# Strand pairing and charge matching on a DUF551 domain

The binder covers a patch of the target built around a strand with greasy side chains. Basic residues flank that strand, and nearby loops add a few acidic and aromatic side chains. The target is a DUF551 domain-containing protein from Lachnospiraceae, a family whose name marks it as a domain of unknown function. The binder is a 64-residue minibinder. Structures and binding effects alike are computed here: reasonable guesses, not measurements.

Target sequence: MQELEKILEEIDKEIAKERVICEDLEDTPGWRLYEKTMNRAKDIIRKHMNGGWIPCEKRMPDKEEYCGGDSRGIPWLKRLEIAYMTDTVEYIHGCYDGCKWFDKRYGKIENVIAWKIHEPYHPERRR

Starting binder sequence: GSKEKRERILDKAKEVRDELRSKGVNPEIFMIPDGEDLDFIIIVPKEYNDIKRRFERFVEEVKQ

The predicted pose of the binder on its target:
């Protein structure tokens, strides 16, 4: 576990070095691809830490990966696992639209502190 | 088939959104893919719950 934390720190240092070198390239497609790729690598490492939970203070879900739209302008949202704070930490499956968190039954969810990639169970595969 | 059912639900969702917007209300309506099924979130002020329930009933009828 501490080894994975050190690996994350080394990746962050590498990103920081590259940001300094590429200061004029922010908002370019090349920089956005680099940043997205490095964030996905960090998410893979985090999956093996902390039970796969990602603190919102560290990283919010990528809008392009977990939501989209259709031709009528009705967005679609991919389901995520959500931890939020009331008097205690509570857990629910919900969605993120790039700004706010939602659940079908409870509507808008306040005080979300962490999220996790939802991996649905596939009970059977045919050969 | 199931693409036709999705199109009907999406058309109705647009109609509901447009109706509410014409009344000065901006609802939250989202589609949630669930394998071959389609789920949704619809959030409206309580004054418009009859419109929300009508949409929910429509979706159930289309899925039958």
């Amino acid at each position: 576990m501490q080894e994975l934390e050190k690996i994350l720190e080394e990746i962050d240092k590498e990103i920081a070095k590259e940001r300094v070198i590429c200061e004029d390239l922010e908002d370019t497609p090349g920089w956005r691809l680099y940043e997205k790729t490095m964030n996905r690598a960090k998410d893979i490492i985090r999956k093996h830490m902390n039970g796969g939970w990602i603190p919102c203070e560290k990283r919010m879900p990528d809008k392009e990966e977990y939501c989209g739209g259709d031709s009528r302008g009705i967005p679609w949202l991919k389901r995520l696992e959500i931890a939020y704070m009331t008097d205690t930490v509570e857990y629910i499956h919900g969605c993120y639209d790039g700004c706010k968190w939602f659940d079908k039954r409870y509507g808008k969810i306040e005080n979300v502190i962490a999220w996790k990639i939802h991996e649905p169970y596939h009970p059977e595969r045919r050969r | 088939g199931s693409k036709e059912k999705r199109e009907r639900i999406l058309d109705k969702a647009k109609e509901v959104r447009d109706e509410l917007r014409s009344k000065g209300v901006n609802p939250e309506i989202f589609m949630i893919p669930d394998g071959e099924d389609l789920d949704f979130i619809i959030i409206v002020p309580k004054e418009y719950n009859d419109i929300k329930r009508r949409f929910e009933r429509f979706v159930e009828e289309v899925k039958q």

In the starting model, the binder's first strand ran along target residues P75 to L77. Binder M31 paired backbone to backbone with P75 and L77, while F30 lay against P75, L77 and F102. On the binder's first helix, E7 and D11 formed salt bridges with target R72, and L10 sat against D70, R72 and I74. In a binder loop, D39 formed salt bridges with target R79 and K104. This sequence was the first parent sequence.

## R17W, I32R and I43L

This design changed three binder positions. On the first helix, R17 hydrogen-bonded to the target backbone at R72 and G73 and rested on I74. I32, in the loop after the first strand, touched C95, and I43 on the second strand touched F102 and G107. The design ranked far worse, so the parent sequence was unchanged. The model gave no reliable placement for the new side chains. One plausible factor is I32R, which put a positive charge on a loop near the target's basic R79 and K104.

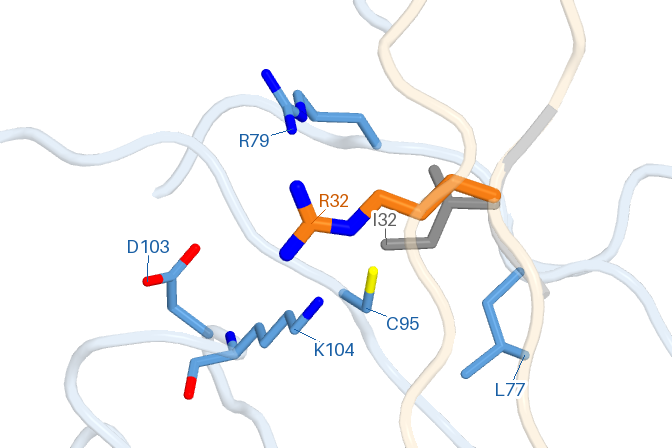
Close-up of I32R near target residues L77, R79, C95, D103 and K104, with the old side chain gray, the new one orange and the target's residues blue. Dashes in these pictures mark polar contacts in a single prediction; only those that persist from model to model count as bonds in the text.

## D34E

Binder D34, in the same loop, made only slight contact with target R79. The substitution kept the negative charge and lengthened the side chain. The predicted effect was close to neutral, and the parent sequence stayed in place. E34 did form a salt bridge with R79, M31 now touched I74, and F40 touched K104. The added contacts brought no clear predicted gain, and the model does not show why.

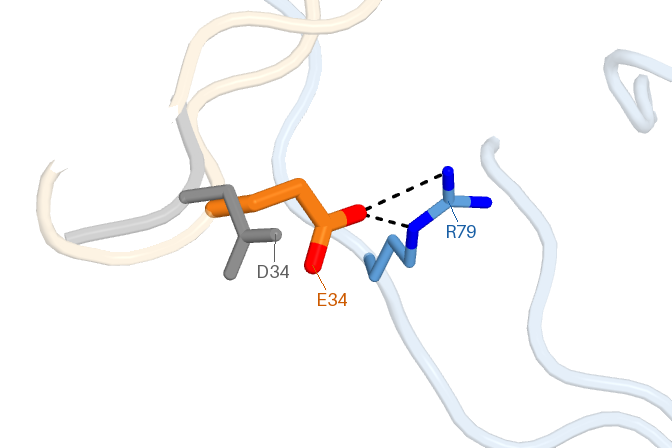
Close-up of D34E and target residue R79.

## M31I, I32L and D37G

M31 paired with the backbone of target P75 and L77 and covered W76. I32 touched C95, and D37, further along the loop, had no steady partner. Together, the three substitutions outperformed the parent sequence in silico by a large margin and were carried forward. I31 kept the backbone pairing and touched both I74 and W76, L32 moved onto F102, and F30 gained C67. R17 lost its hydrogen bond to the backbone of R72 but kept the one to G73. Better greasy packing along the strand may have contributed, but the share of each substitution is unknown.

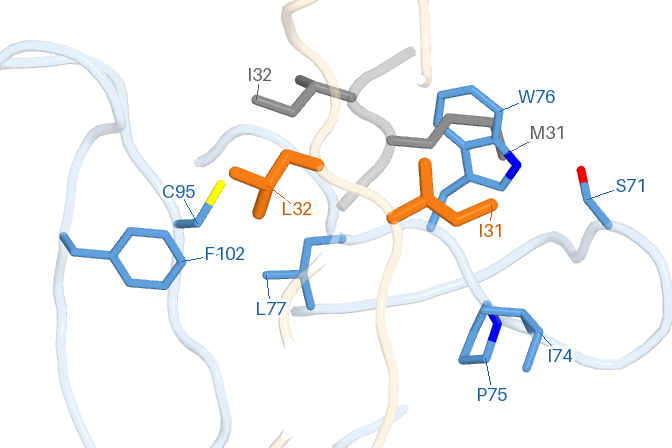
Close-up of M31I and I32L with target residues S71, I74, P75, W76, L77, C95 and F102.

## A13T, F30P and L32F

In the new parent sequence, A13 on the helix made marginal contact with target I74. F30 lay against C67, P75 and L77, and L32 against F102. This design replaced all three. Predicted affinity fell steeply, and the parent sequence was kept. No dependable interface was modelled. Proline has no backbone NH to offer and often disrupts strands, so F30P is a likely contributor, though the other two substitutions cannot be cleared.

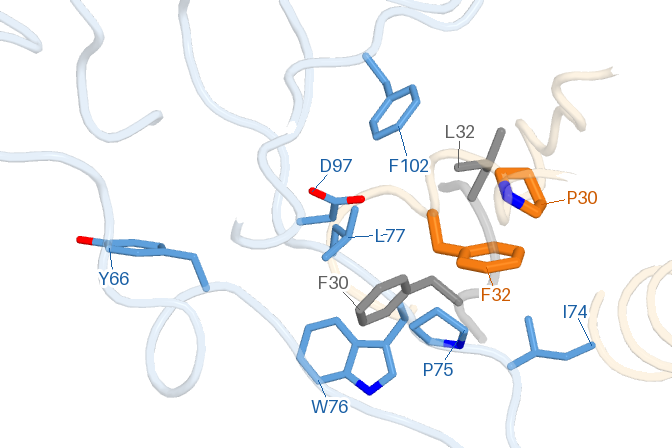
Close-up of F30P and L32F near target residues Y66, I74, P75, W76, L77, D97 and F102.

## F30M, L32T and D34E

Here F30 and L32 changed again, from the same greasy contacts with C67, P75, L77 and F102. D34, which now held a salt bridge with target R79 while sitting near the acidic D103, became glutamate. The combination was predicted to destabilize the complex strongly, and it was not adopted. The model did not settle on a trustworthy pose. L32T swapped a greasy side chain for a smaller, more polar one, which may have weakened the contact with F102.

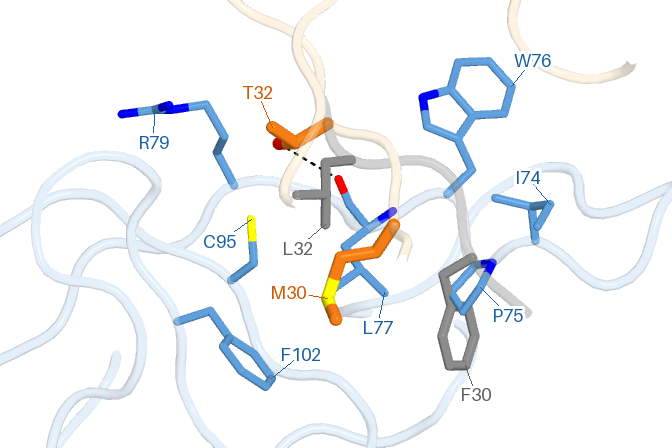
Close-up of F30M and L32T with target residues I74, P75, W76, L77, R79, C95 and F102.

## I29A, G37R and D39K

I29, on the first strand, touched target I74. G37 came close to W76 without much contact, and D39 formed a salt bridge with K104. After all three were replaced, the design ranked far below the parent sequence, which remained the reference. The new contacts could not be read with confidence. D39K set a positive charge where a negative one had faced K104, so repulsion is a reasonable suspect among the three.

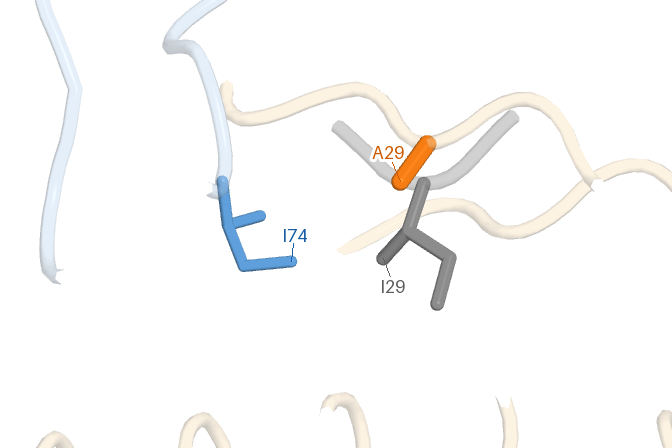
Close-up of I29A laid onto the parent pose, with target residue I74.

## E7G, I29H and L32N

This design altered E7, which formed a salt bridge with target R72, along with I29 on I74 and L32 on F102. It underperformed the parent sequence in silico by a wide margin and was set aside. Again, no firm placement emerged. Glycine cannot supply the negative charge that E7 had offered R72, which may account for part of the drop.

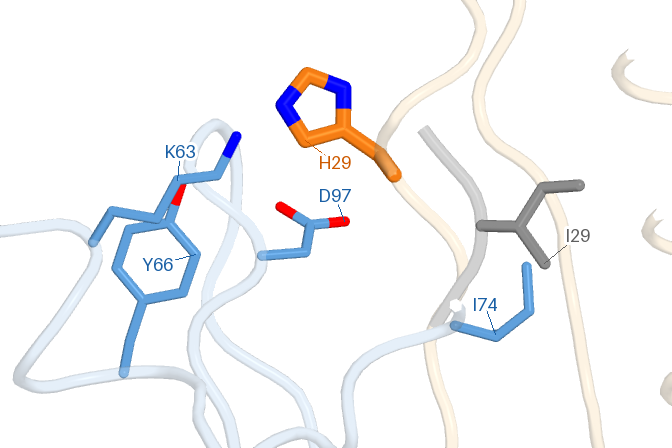
Close-up of I29H laid onto the parent pose, with target residues K63, Y66, I74 and D97.

## R6K, F30Y and I43L

R6 made marginal contact with target W76, F30 lay on C67, P75 and L77, and I43 touched D97. With all three replaced, the design ranked worse, a plain loss but a smaller one than most so far, and the parent sequence stood. Y30 kept every contact of F30 and added a hydrogen bond to target K63. K6 gained one to S71, and L43 still touched D97. The listed contacts therefore do not explain the decline.

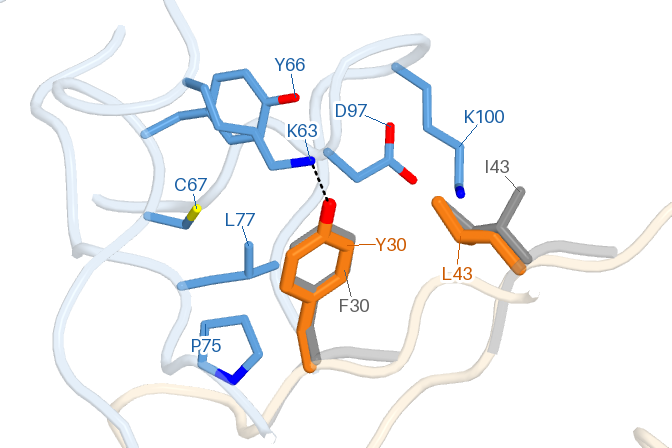
Close-up of F30Y and I43L with target residues K63, Y66, C67, P75, L77, D97 and K100.

## L10W, R17L and P33Y

L10 sat against target S71, R72 and I74, R17 hydrogen-bonded to the backbone of G73, and P33 touched L77, R79 and C95. All three were replaced. The predicted effect was strongly negative, leaving the parent sequence as it was. The binder shifted on the target. Y33 gained a backbone pairing with L77 and touched G68, W76 and K78, but D11 lost its salt bridge with R72 and L32 came off F102. Leucine at position 17 could not replace arginine's hydrogen bond, one possible cause among several.

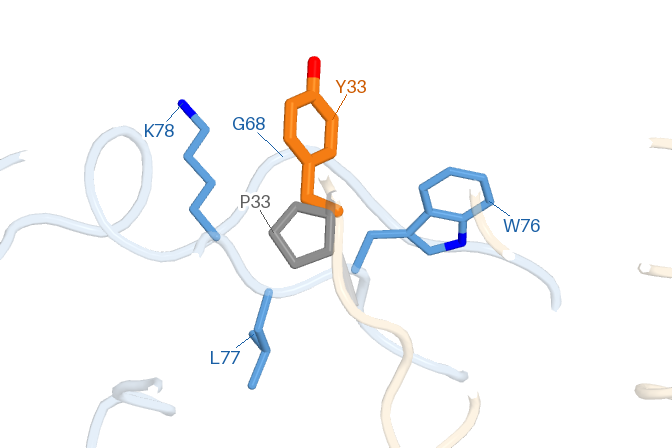
Close-up of P33Y with the old binder laid onto the new pose, near target residues G68, W76, L77 and K78.

## F30W

This single substitution tested the strand position where F30 covered target C67, P75 and L77. Predicted affinity dropped sharply, and F30 was retained. W30 still touched P75 and L77 and reached D97, but it no longer touched C67. Elsewhere, D34 lost its salt bridge with R79 and I43 its contact with D97. Tryptophan is bulkier than phenylalanine and probably fitted this site less well.

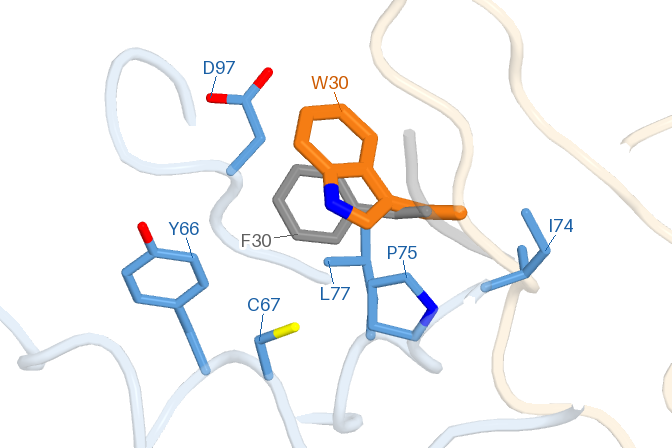
Close-up of F30W with target residues Y66, C67, I74, P75, L77 and D97.

## D11N, L32I and G37L

D11 formed a salt bridge with target R72, L32 touched F102, and G37 barely reached W76. The three substitutions together made the design rank far worse, so none was kept. N11 made a hydrogen bond to R72 in place of the salt bridge. I32 returned to C95, and L37 had no steady partner. D11N removed a negative charge facing R72, which may have cost predicted affinity, but its effect was not isolated.

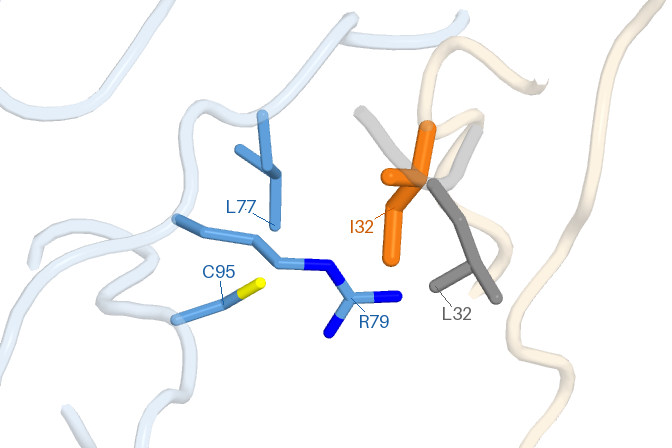
Close-up of L32I with the old binder laid onto the new pose, near target residues L77, R79 and C95.

## F30L, I31M and G35Y

F30 held C67, P75 and L77 of the target. I31 touched I74 and W76 and paired with the backbone of P75 and L77, while G35 had no steady contact. The combined design was predicted to be much weaker than the parent sequence, which was retained. L30 touched P75, L77 and F102 but not C67. M31 kept the backbone pairing but not I74, and Y35 found no partner. The loss of the aromatic ring at position 30 may have mattered.

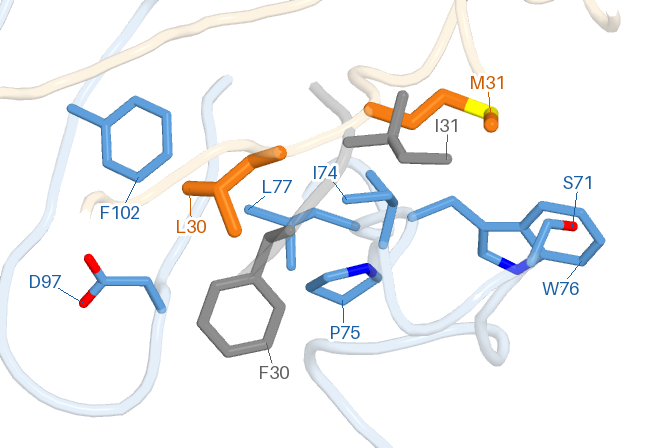
Close-up of F30L and I31M with target residues S71, I74, P75, W76, L77, D97 and F102.

## I31V, D34E and G37N

I31 spanned target I74 and W76, D34 formed a salt bridge with R79, and G37 sat near W76. With these three replaced, the complex was predicted to be heavily destabilized, and the parent sequence held its place. V31 kept the backbone pairing and W76 but lost I74. Neither E34 nor N37 had a steady contact. Valine is smaller than isoleucine, which may explain the lost reach to I74, though the missing salt bridge is an equally fair suspect.

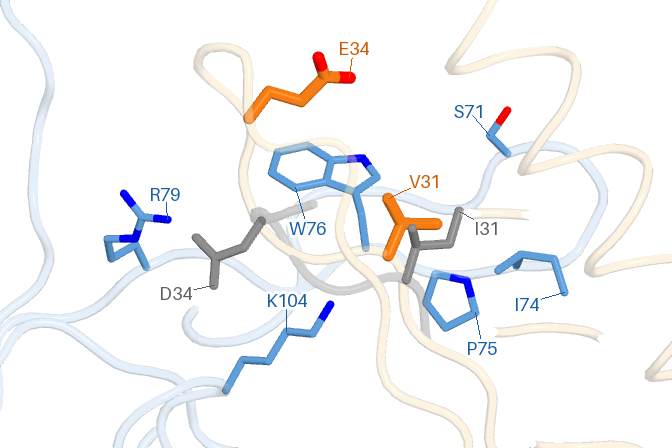
Close-up of I31V and D34E with target residues S71, I74, P75, W76, R79 and K104.

## E28S, I31L and P33V

E28, at the start of the first strand, formed a salt bridge with target K63. I31 held I74 and W76, and P33 touched L77, R79 and C95. Replacing all three produced a design that ranked far lower, and the parent sequence was untouched. The model offered no secure view of the new contacts. Serine carries no charge to pair with K63, a likely but unproven part of the loss.

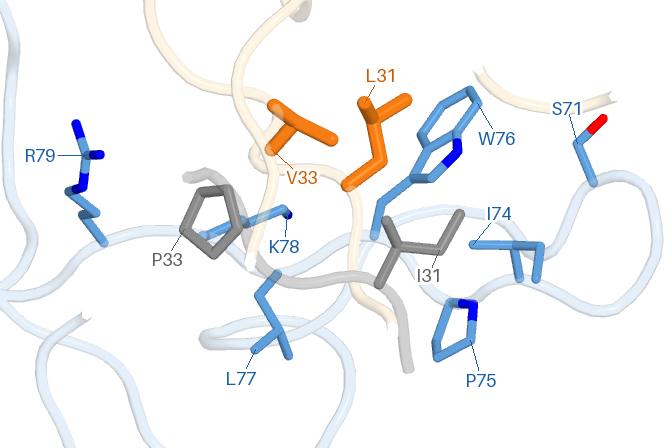
Close-up of I31L and P33V with target residues S71, I74, P75, W76, L77, K78 and R79.

## L10N, L32F and P33Y

This design replaced L10, which sat against target S71, R72 and I74, L32 on F102, and P33 on L77, R79 and C95. It fell far short of the parent sequence in silico, and no substitution was carried forward. The new interface was not modelled reliably. L10N put a polar side chain where a greasy one had met I74, which may have contributed.

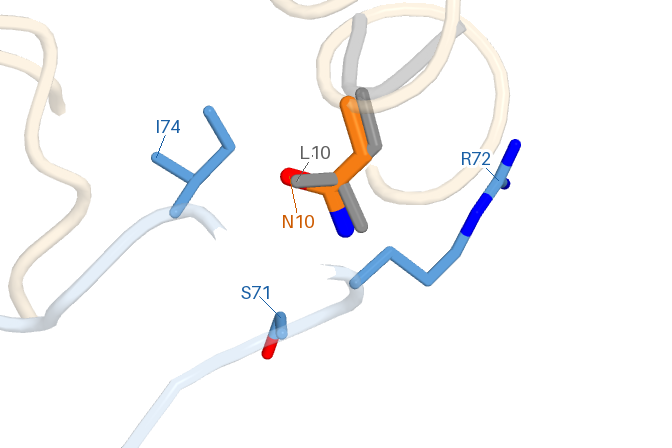
Close-up of L10N laid onto the parent pose, with target residues S71, R72 and I74.

## E7D

E7 formed a salt bridge with target R72 from the first helix. This lone substitution kept the charge and shortened the side chain. The design ranked better, a plain improvement, and D7 joined the parent sequence. D7 preserved the salt bridge, and L32 gained contact with L77. The shorter acid may suit this spot better, but the contacts changed too little to say why.

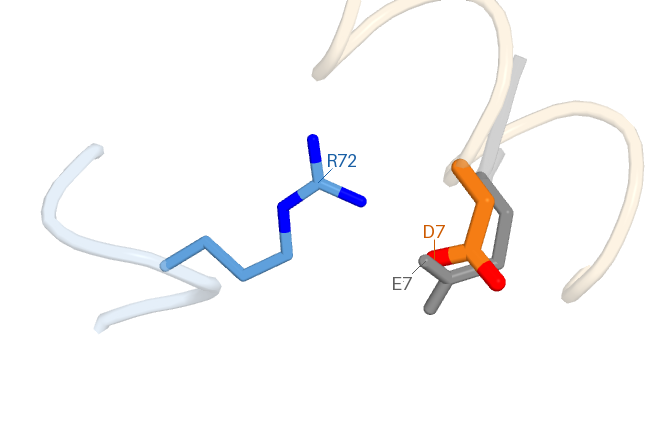
Close-up of E7D with target residue R72.

## L10F, D11K and I31Y

L10 covered target S71, R72 and I74, D11 formed a salt bridge with R72, and I31 paired with the strand while touching I74 and W76. With all three changed, predicted affinity fell far below that of the parent sequence, which was kept. The pose shifted. F10 touched D70, R72 and I74, and Y31 kept the backbone pairing and W76 but lost I74. K11 had no steady contact, and E28 lost its salt bridge with K63. D11K placed a positive charge near R72, so repulsion may have helped move the binder.

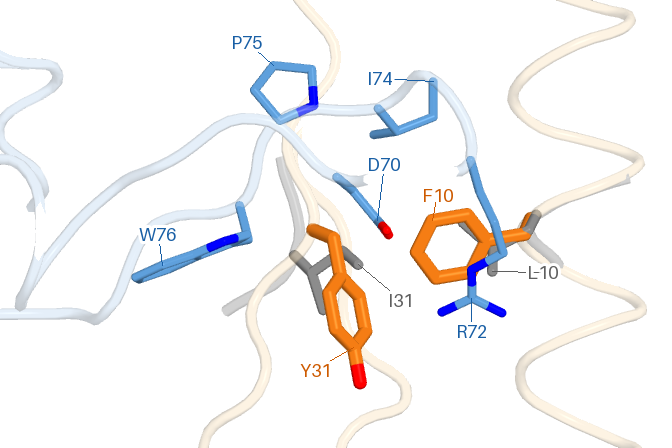
Close-up of L10F and I31Y with the old binder laid onto the new pose, near target residues D70, R72, I74, P75 and W76.

## D39Y

D39 touched target K104 and formed a salt bridge with it. Tyrosine replaced it alone. The predicted effect was strongly negative, and D39 stayed. Y39 still touched K104 but could not form the salt bridge. D34 also lost its salt bridge with R79, and F30 its contacts with Y66 and D97. The missing negative charge is the simplest explanation.

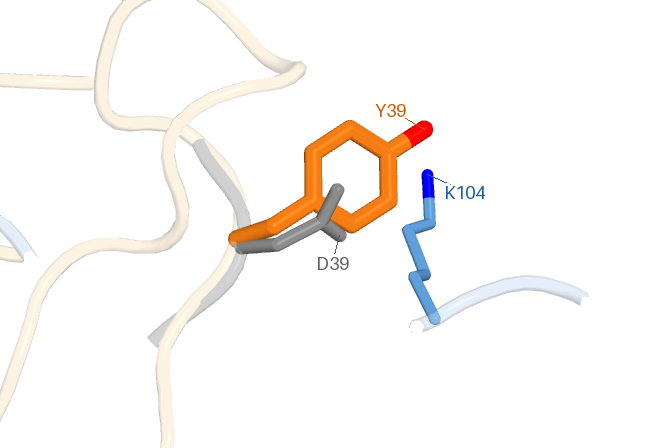
Close-up of D39Y with target residue K104.

## The best design

The best-ranked design carried E7D, M31I, I32L and D37G relative to the start, and its predicted advantage over that sequence was large.

Final binder sequence: GSKEKRDRILDKAKEVRDELRSKGVNPEIFILPDGEGLDFIIIVPKEYNDIKRRFERFVEEVKQ

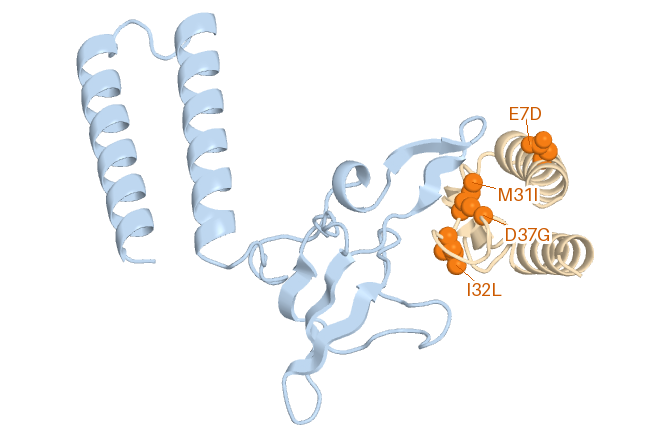
The whole final complex, with the target pale blue, the binder pale orange and the side chains that differ from the start shown as orange spheres.

## What this target wants from a binder

The predictions favor a greasy strand laid along target residues I74 to L77, with acidic side chains on either side to meet the basic residues.

Position 30 is best kept as phenylalanine. Tryptophan lost badly on its own, and proline, methionine, tyrosine and leucine all lost in combinations. At position 31, isoleucine touched both I74 and W76 while its backbone paired with P75 and L77. Designs with valine, leucine, methionine or tyrosine there ranked far worse than the isoleucine parent, always alongside other substitutions. Leucine at 32, isoleucine at 29, leucine at 10 and proline at 33 also look worth keeping, with the same doubt.

Charge should complement the target. An acid at position 7 faces R72, and aspartate was predicted to beat glutamate there in a direct comparison. Aspartate at 39 faces K104, and its replacement by tyrosine alone was costly. D11 facing R72 and E28 facing K63 fit the same pattern, but they were tested only in company. At position 34, aspartate and glutamate ranked about equally in the starting sequence, so an acid facing R79 seems reasonable without a firm choice between them.

The predictions advise against positive charge facing R72 or K104, polar replacements in the greasy core, and extra bulk at position 30. Glycine at 37 belonged to the successful combination, and designs with arginine, leucine or asparagine there fared badly, but its own contribution remains unknown. New contacts alone are a poor guide: several designs gained hydrogen bonds or a backbone pairing and still ranked lower.